The target is the corrinoid adenosyltransferase MMAB: MDKSKEEQKKKQLKIYTRTGDKGKSSLFTGERRKKDDTIFEALGTTDELSCAVGLAGEFGNDAGHQFMDRLEKIQSLLQDVGSNIATPRTKAQDGKLARTEFPSGSVEELEGWIDEYTEQLPPLTNFILPSGGKTSASLHMARAICRRTERRLVPLVSSGDVDAEVGRYINRLSDFLFTLARFAAMTENKEEKIYRRVKGQDK

The starting design is a 77-residue minibinder: GAEERRERIKREVERYLDEIREAEDEEDAERLDELADALMEFIQSDDAERYVSSVERNRWLQKVNNYKQSLGRVDVD

Predicted starting complex, target first:
Amino acid sequence: MDKSKEEQKKKQLKIYTRTGDKGKSSLFTGERRKKDDTIFEALGTTDELSCAVGLAGEFGNDAGHQFMDRLEKIQSLLQDVGSNIATPRTKAQDGKLARTEFPSGSVEELEGWIDEYTEQLPPLTNFILPSGGKTSASLHMARAICRRTERRLVPLVSSGDVDAEVGRYINRLSDFLFTLARFAAMTENKEEKIYRRVKGQDK
Amino acid sequence: GAEERRERIKREVERYLDEIREAEDEEDAERLDELADALMEFIQSDDAERYVSSVERNRWLQKVNNYKQSLGRVDVD
């Protein structure tokens, strides 16, 4: 008889029963309630970001781009981002803290990739809109979600519950996604749309 | 010298970027938009073009554009 299957079945039953009994009251007391909402939002947007990066990767593959390995690495690192967020650094046991540390060097890797693509791009002389073909547009969608993830992380980094390196990674990732979107549009020979401010708003 | 001027320009860009982040944290879309426009103009100034590489300036312009795009809203009138 497989003891592991019996324990999993018992665990499932407990989990189902517990979610009905306990979740609401612990989530709605004071500052704990606000922090839990922020953690849940950050985890949700991190998941959404990984999905958006994956979608952009599919369009990139269809268009014949060569950066999909980098997007896959980003998705793997987003799992590590999620693990860090899910393990508040001020409360978790030391063993969990060690297992959920965010890898060093990842921000510098993004910076190097940004430099690599930027050297191949013409100067950006106007503000552009999200556009430039399906690969570029989907990378801009991922960029926007990444910016929302960053906003969700600000209070968690400030409180020390999420590592500062995670915050730096998400901030830099939005810059990378913007740069890669420009690169994708350029290599596909797709024109990017220019933002045009309404006359009379210049100062 | 030239290196000192480049470092002063870089510090000014970083000061702008810090103010942009502060405006974003405060959800002050009008201030963020004004700062982004001012920073774009500063990066494209004759001094910046003279003392800072085109690659470095292009990175800054991309970052400014990313911040401006991220708000997606400007309360005008």
């Amino acid at each position: 008889m497989d003891k592991s299957k019996e324990e999993q079945k018992k665990k499932q039953l407990k989990i189902y029963t517990r979610t009905g009994d306990k979740g609401k009251s612990s989530l709605f007391t004071g500052e704990r309630r606000k922090k839990d909402d922020t953690i849940f939002e950050a985890l949700g947007t991190t998941d959404e970001l990984s999905c958006a990066v994956g979608l952009a990767g599919e369009f990139g593959n269809d268009a014949g781009h060569q950066f999909m390995d980098r997007l896959e690495k980003i998705q793997s690192l987003l799992q590590d981002v999620g693990s860090n967020i899910a393990t508040p650094r001020t409360k978790a046991q030391d063993g969990k803290l060690a297992r959920t540390e965010f890898p060093s060097g990842s921000v510098e890797e993004l910076e190097g990739w940004i430099d690599e693509y930027t050297e191949q791009l013409p100067p950006l002389t106007n503000f552009i809109l999200p556009s430039g073909g399906k690969t570029s547009a989907s990378l801009h969608m991922a960029r926007a979600i990444c910016r929302r993830t960053e906003r969700r992380l600000v209070p968690l980094v400030s409180s020390g519950d999420v590592d500062a390196e995670v915050g730096r990674y998400i901030n830099r990732l939005s810059d990378f996604l913007f740069t890669l979107a420009r690169f994708a549009a350029m290599t596909e020979n797709k024109e990017e749309k220019i933002y045009r401010r309404v006359k009379g708003q210049d100062k | 010298g030239a290196e000192e001027r480049r470092e002063r320009i870089k510090r000014e860009v970083e000061r702008y970027l810090d103010e942009i982040r502060e405006a974003e944290d405060e959800e002050d879309a009008e201030r963020l938009d004004e700062l982004a426009d001012a920073l774009m103009e500063f990066i494209q100034s004759d001094d910046a073009e003279r003392y800072v590489s085109s690659v470095e300036r292009n990175r800054w312009l991309q970052k400014v554009n990313n911040y401006k795009q991220s708000l997606g809203r400007v309360d005008v009138d």

The site combines target helices bearing charged residues, including Arg143, Arg147 and Asp175, with a largely hydrophobic loop running from Leu121 to Pro130. The binder meets it mainly through helix 4, helped by helices 1 and 2. Residues numbered above 100 always belong to the target, and every substitution is in the binder.

All structures and binding changes here are computed, not measured. Each mutant is built on and compared with the best design so far, the incumbent.

Problem: What does V76A do in the binder's tail?

Solution: Predicted binding stays about the same. Neither valine nor the smaller alanine makes lasting contact with the target.

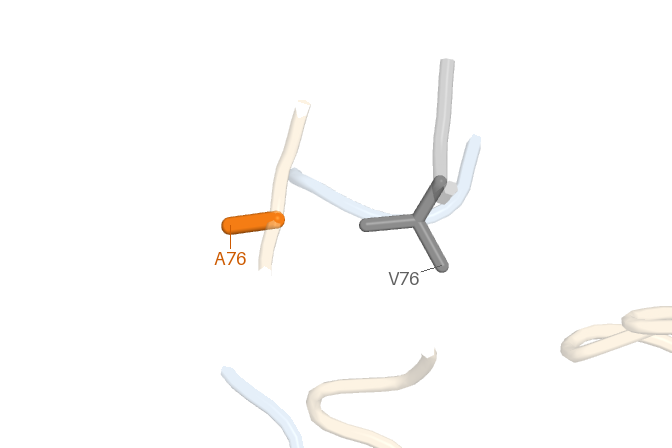
V76A, with the old binder overlaid on the new pose, the old side chain gray and the new orange; target residues, otherwise blue, are too distant to appear. Dashes in these pictures mark polar contacts in a single prediction; the description keeps to bonds found in a majority of the models.

Problem: How does K63R, in helix 4, fare?

Solution: The model sees little difference. Arginine keeps lysine's salt bridge to the target's Asp175, so either positive side chain seems to serve.

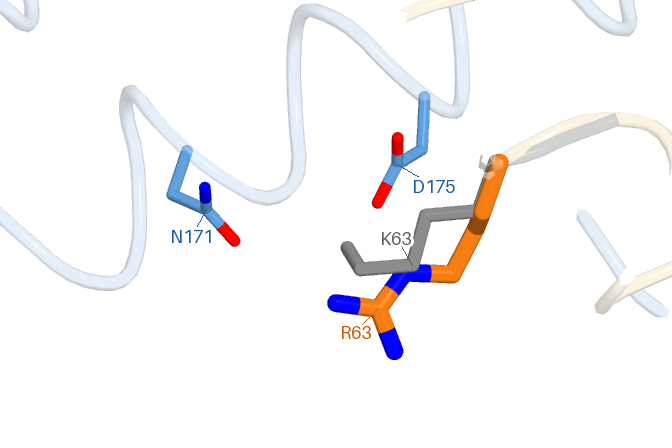
K63R beside target residues Asn171 and Asp175.

Problem: What happens when E24D shortens an acid in helix 1?

Solution: Binding is predicted to hold steady. Aspartate retains the salt bridge to the target's Arg147 and adds one to Arg151, without evident benefit.

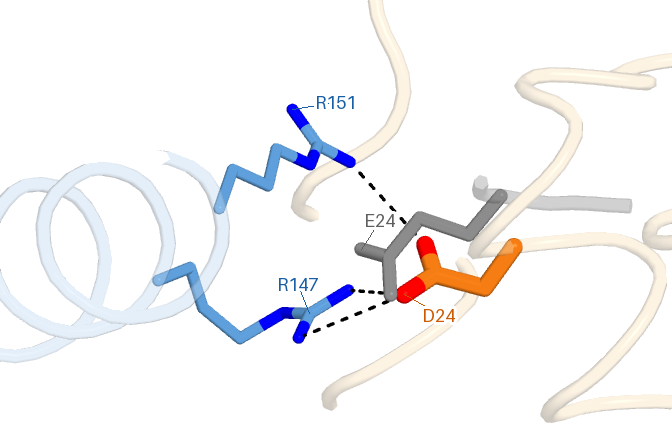
E24D with the target's Arg147 and Arg151.

Problem: Does R21K, also in helix 1, matter?

Solution: It leaves modelled binding essentially unchanged. Arginine only grazes the target's Glu150 and Asn171, and lysine is similarly peripheral, brushing Glu150 and Val154.

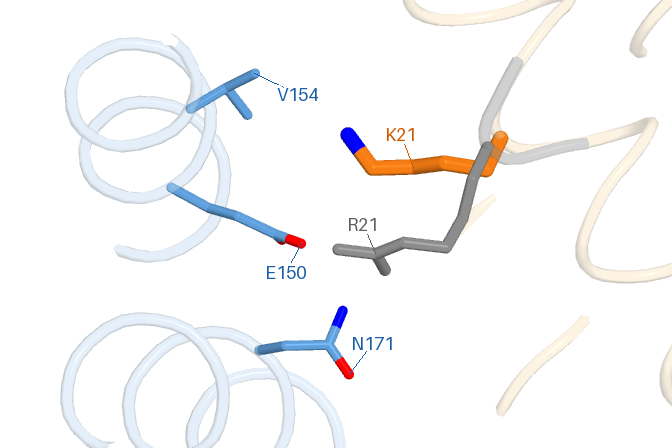
R21K near target residues Glu150, Val154 and Asn171.

Problem: What comes of adding a positive charge to helix 4 with S70K?

Solution: Expected binding barely moves. Serine's hydrogen bond to the target's Arg147 gives way to lysine lying against Arg151, where added packing may offset charge repulsion.

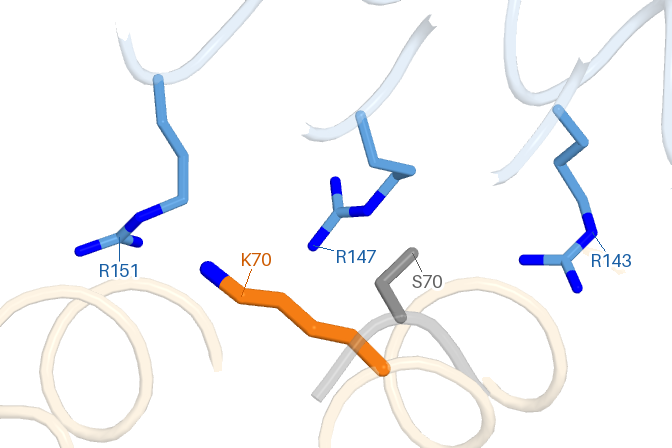
S70K among the target's Arg143, Arg147 and Arg151.

Problem: How does helix 4 respond to N58F?

Solution: This substitution is predicted to impair binding. Asn58 nestles against the target's Thr118 and Pro123, hydrogen-bonding to Arg182 and the backbone of Pro122 and Leu124. Phenylalanine cannot be placed reliably, so crowding by its ring is only a possible explanation.

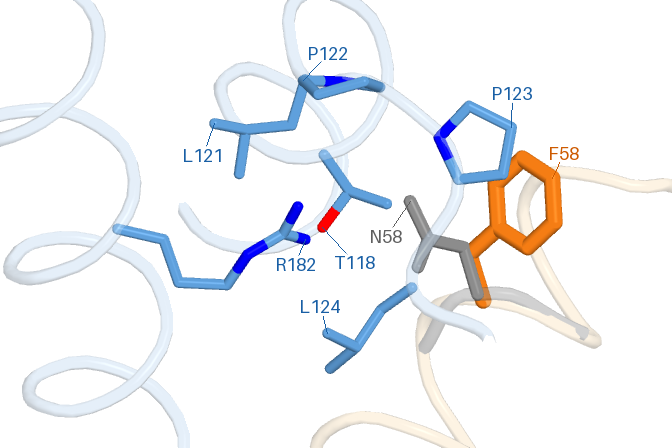
N58F with target Thr118, Arg182 and the Leu121 to Leu124 stretch.

Problem: What if N58G removes that side chain altogether?

Solution: The mutant is predicted to bind about as well as the incumbent. Glycine loses asparagine's hydrogen bonds and only skims the target's Leu124. Other contacts shift, perhaps in compensation: binder Ser54 and Leu61 gain packing on the target loop, while Val55 and Arg59 lose theirs on the adjoining helix.

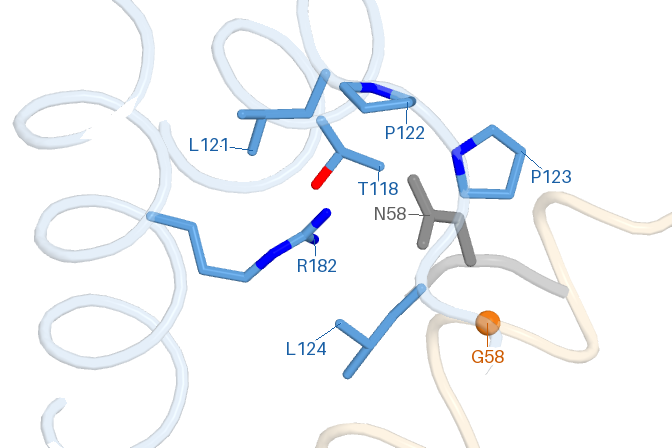
N58G beside the target's Thr118, Pro123, Leu124 and Arg182.

Problem: And N58L, a nonpolar residue near asparagine's size?

Solution: Computed binding is much the same. Leucine rests against the target's Thr118, Leu121, Pro123 and Leu124, suggesting that asparagine's hydrogen bonds are dispensable.

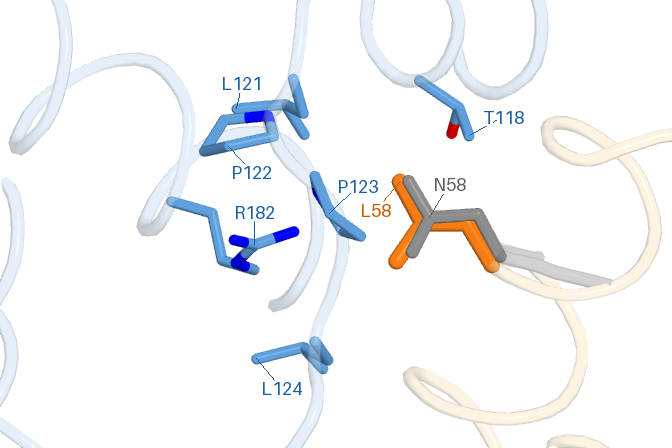
N58L with target residues Thr118, Leu121, Pro123 and Leu124.

Problem: What follows when Y67F removes a hydroxyl from helix 4?

Solution: No real change in binding is predicted. Both rings lean on the target's Arg147, so the hydroxyl appears to add little.

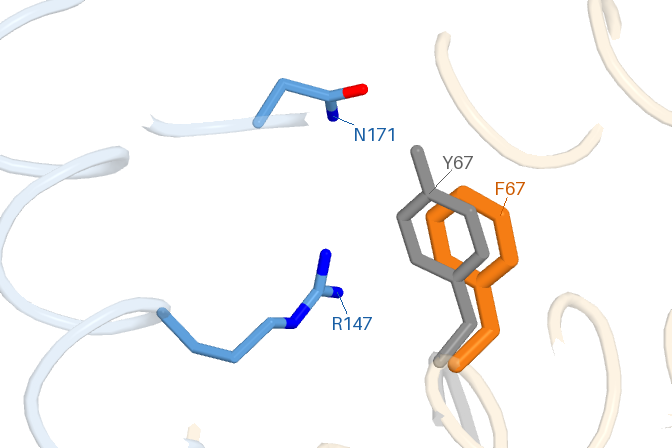
Y67F near the target's Arg147 and Asn171.

Problem: What does M40F do in helix 2?

Solution: It is predicted to improve binding, and this mutant becomes the incumbent. Methionine packs only against the target's Phe127, whereas phenylalanine also reaches Leu124, Thr125 and Asn126. A broad, rigid ring probably covers this loop better than a flexible chain does, while giving Phe127 an aromatic partner.

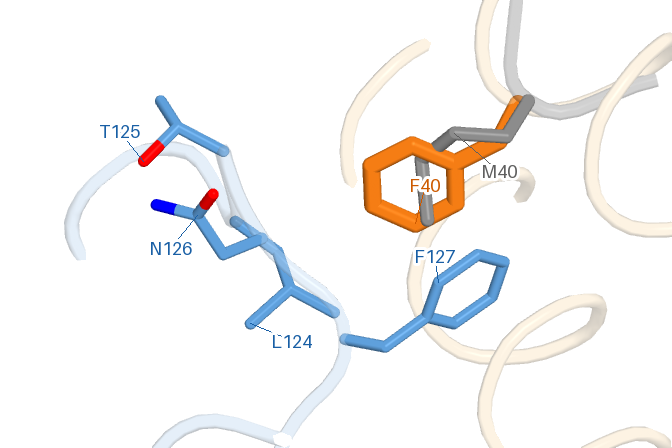
M40F alongside target residues Leu124, Thr125, Asn126 and Phe127.

Problem: With Phe40 carried forward, how does V74L in the tail fare?

Solution: Predicted binding stays level. Valine has no persistent partner, and the longer leucine only just reaches the target's Arg151.

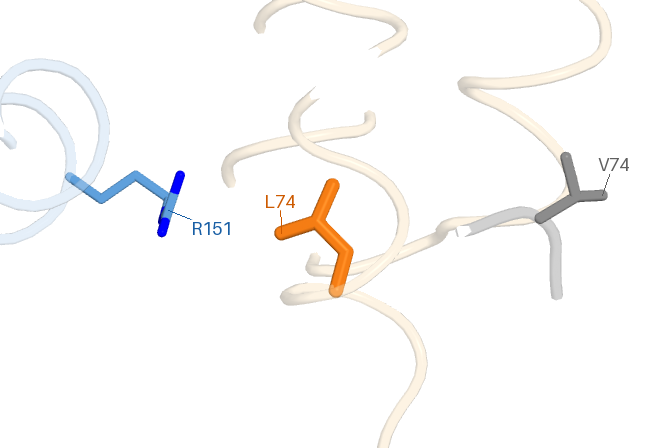
V74L near target Arg151, with the old binder overlaid on the new pose.

Problem: Back in helix 4, what is the effect of N58H?

Solution: The model predicts impaired binding. Histidine still touches the target's Thr118 and Pro123 but loses the backbone hydrogen bonds to Pro122 and Leu124. Glycine and leucine also lack those bonds without penalty, so the likelier trouble is an awkwardly fitting rigid ring, as with phenylalanine.

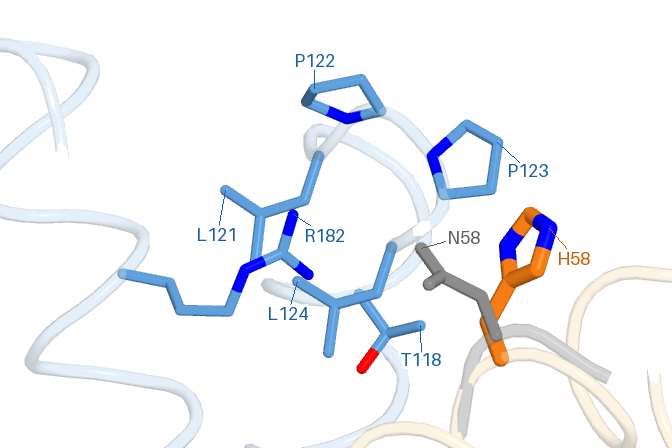
N58H with the target's Thr118, Pro122, Pro123 and Leu124.

Problem: What about N58Q, which lengthens the amide side chain by one carbon?

Solution: Modelled binding roughly matches the incumbent's. Glutamine loses the bond to the target's Pro122, keeps the one to Leu124, and packs against Pro123 and Leu124. Its flexibility may let it settle where a ring cannot.

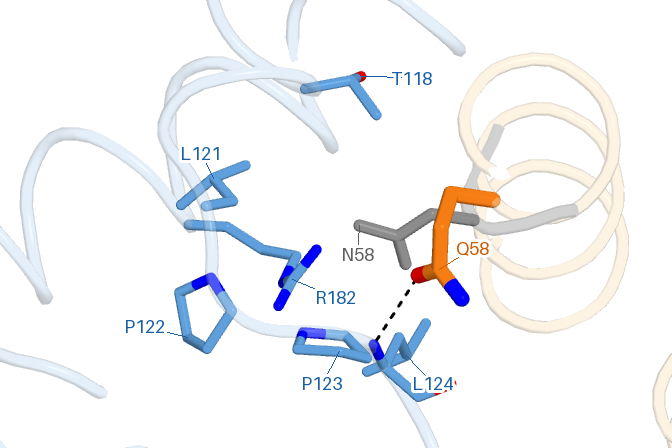
N58Q beside target residues Pro122, Pro123 and Leu124.

Problem: How does Q69L, a polar-to-hydrophobic substitution in helix 4, turn out?

Solution: Binding is predicted to improve, so Leu69 joins Phe40 in the incumbent. Glutamine hydrogen-bonds to the target's Arg143 and the backbone of Ile128. Leucine gives up both bonds, keeps the packing against Pro130, Arg143 and Phe178, and adds Leu129. This largely nonpolar niche plausibly prefers a hydrocarbon to an amide, which pays a price for shedding water.

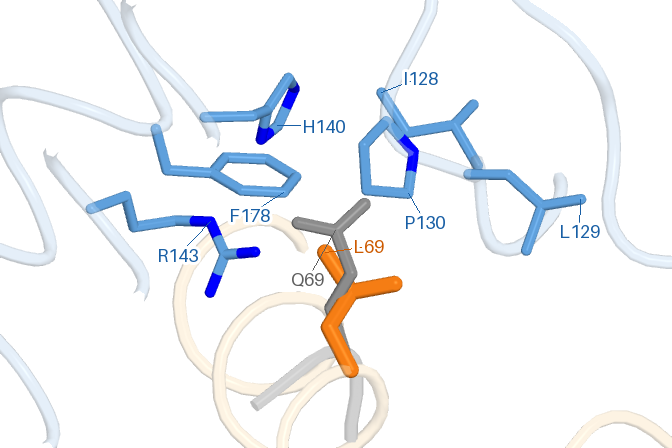
Q69L among the target's Ile128, Leu129, Pro130, His140, Arg143 and Phe178.

Problem: Does a negative charge in the tail, V76D, make a difference?

Solution: Hardly any, as far as predicted binding goes. Valine has no stable contact, and aspartate merely brushes the target's Arg152 without forming a salt bridge.

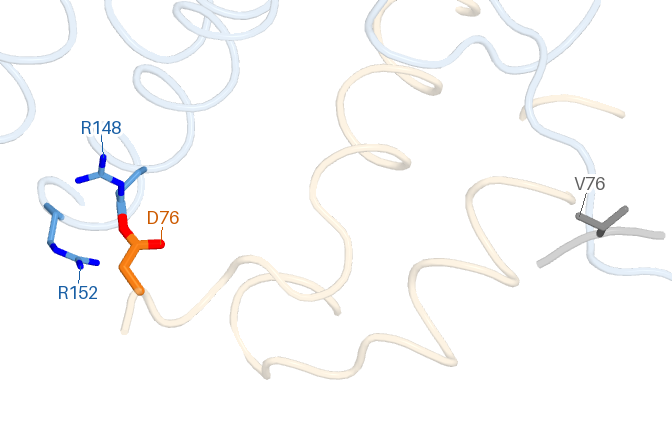
V76D near target Arg148 and Arg152, with the old binder overlaid on the new pose.

Problem: What happens when K63G strips a side chain from helix 4?

Solution: The substitution is predicted to impair binding. Lysine's packing and salt bridge with the target's Asp175 disappear. Farther off, binder Glu24 and Tyr67 lose their hold on Arg147, and Leu69 loses Leu129. Since arginine is tolerated here, a long positive side chain seems to matter, though glycine may also loosen the helix.

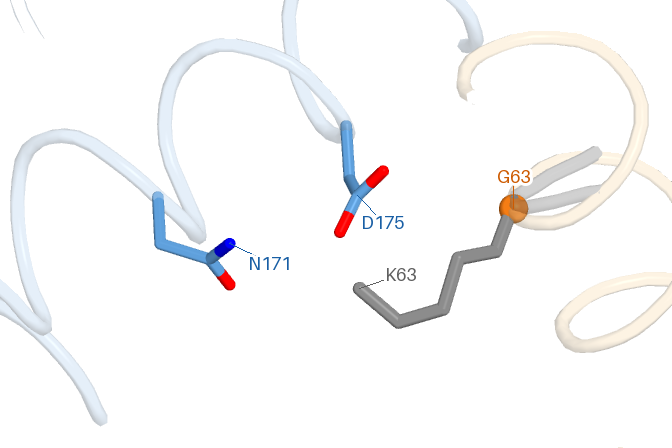
K63G with the target's Asn171 and Asp175.

Problem: What does a larger hydrophobic tail residue, V76L, bring?

Solution: The predicted effect on binding is negligible. Like valine, leucine finds no regular partner on the target.

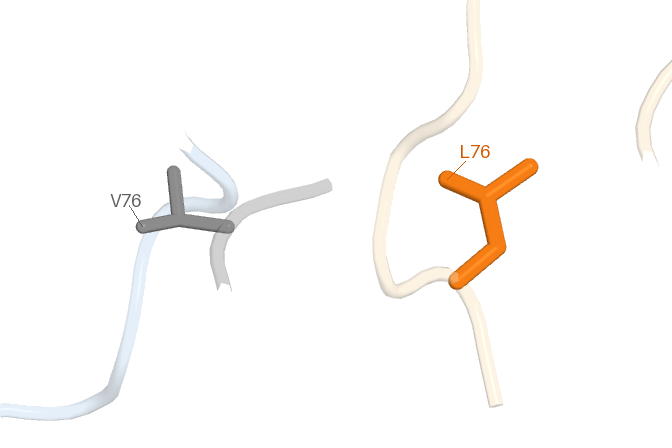
V76L, with the old binder overlaid on the new pose and no target residue near enough to show.

Problem: How does D37Y, an acid-to-aromatic substitution in helix 2, fare?

Solution: Expected binding is about even, and the incumbent stays. Aspartate's salt bridge to the target's Arg197 is replaced by tyrosine packing against Phe127 and Arg197, apparently a fair trade.

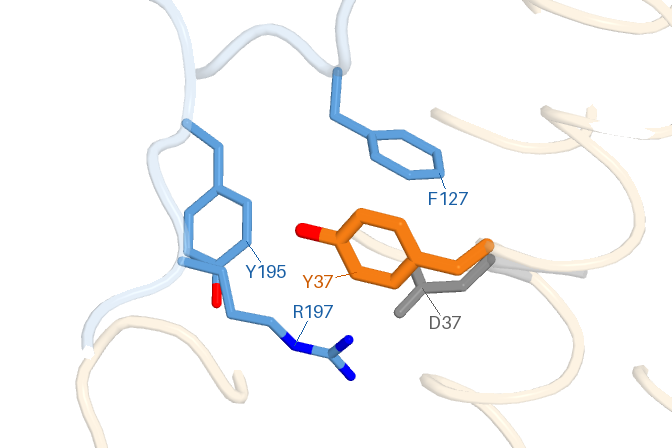
D37Y beside target residues Phe127, Tyr195 and Arg197.

The best design overall carries M40F and Q69L: GAEERRERIKREVERYLDEIREAEDEEDAERLDELADALFEFIQSDDAERYVSSVERNRWLQKVNNYKLSLGRVDVD

It is predicted to bind far better than the starting design, and its interface is modelled with confidence.

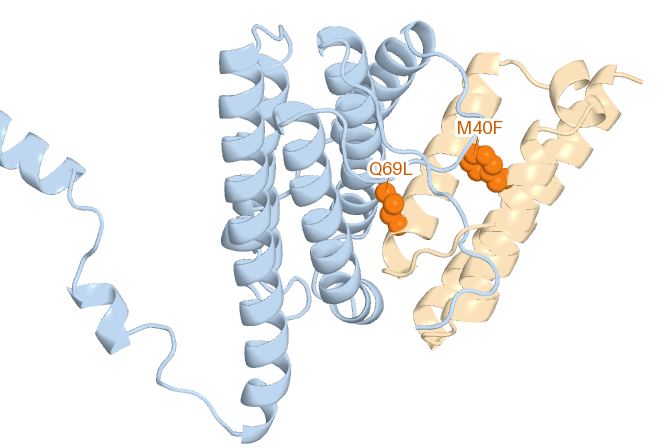
The final complex, with the target pale blue, the binder pale orange and the M40F and Q69L side chains as orange spheres.

The predictions favor a binder that covers the target's hydrophobic loop, with an aromatic ring at position 40 against Phe127 and a leucine at 69 among Leu129, Pro130 and Phe178. They also favor lysine or arginine at 63, facing Asp175. Around these lies a polar network whose members go untested: binder Gln62 bonds to Thr118, Thr179 and Arg182, Asn65 to the Ile128 backbone, and Asn66 to Arg143 and Ser174. The target's Arg147 is served about equally by either acid at 24 and by tyrosine or phenylalanine at 67.

Position 58 accepts asparagine, glutamine, leucine or glycine, but the predictions argue against the rings of phenylalanine and histidine there, and against glycine at 63. Substitutions at the fringe, at 21, 74 and 76, offer no predicted gain.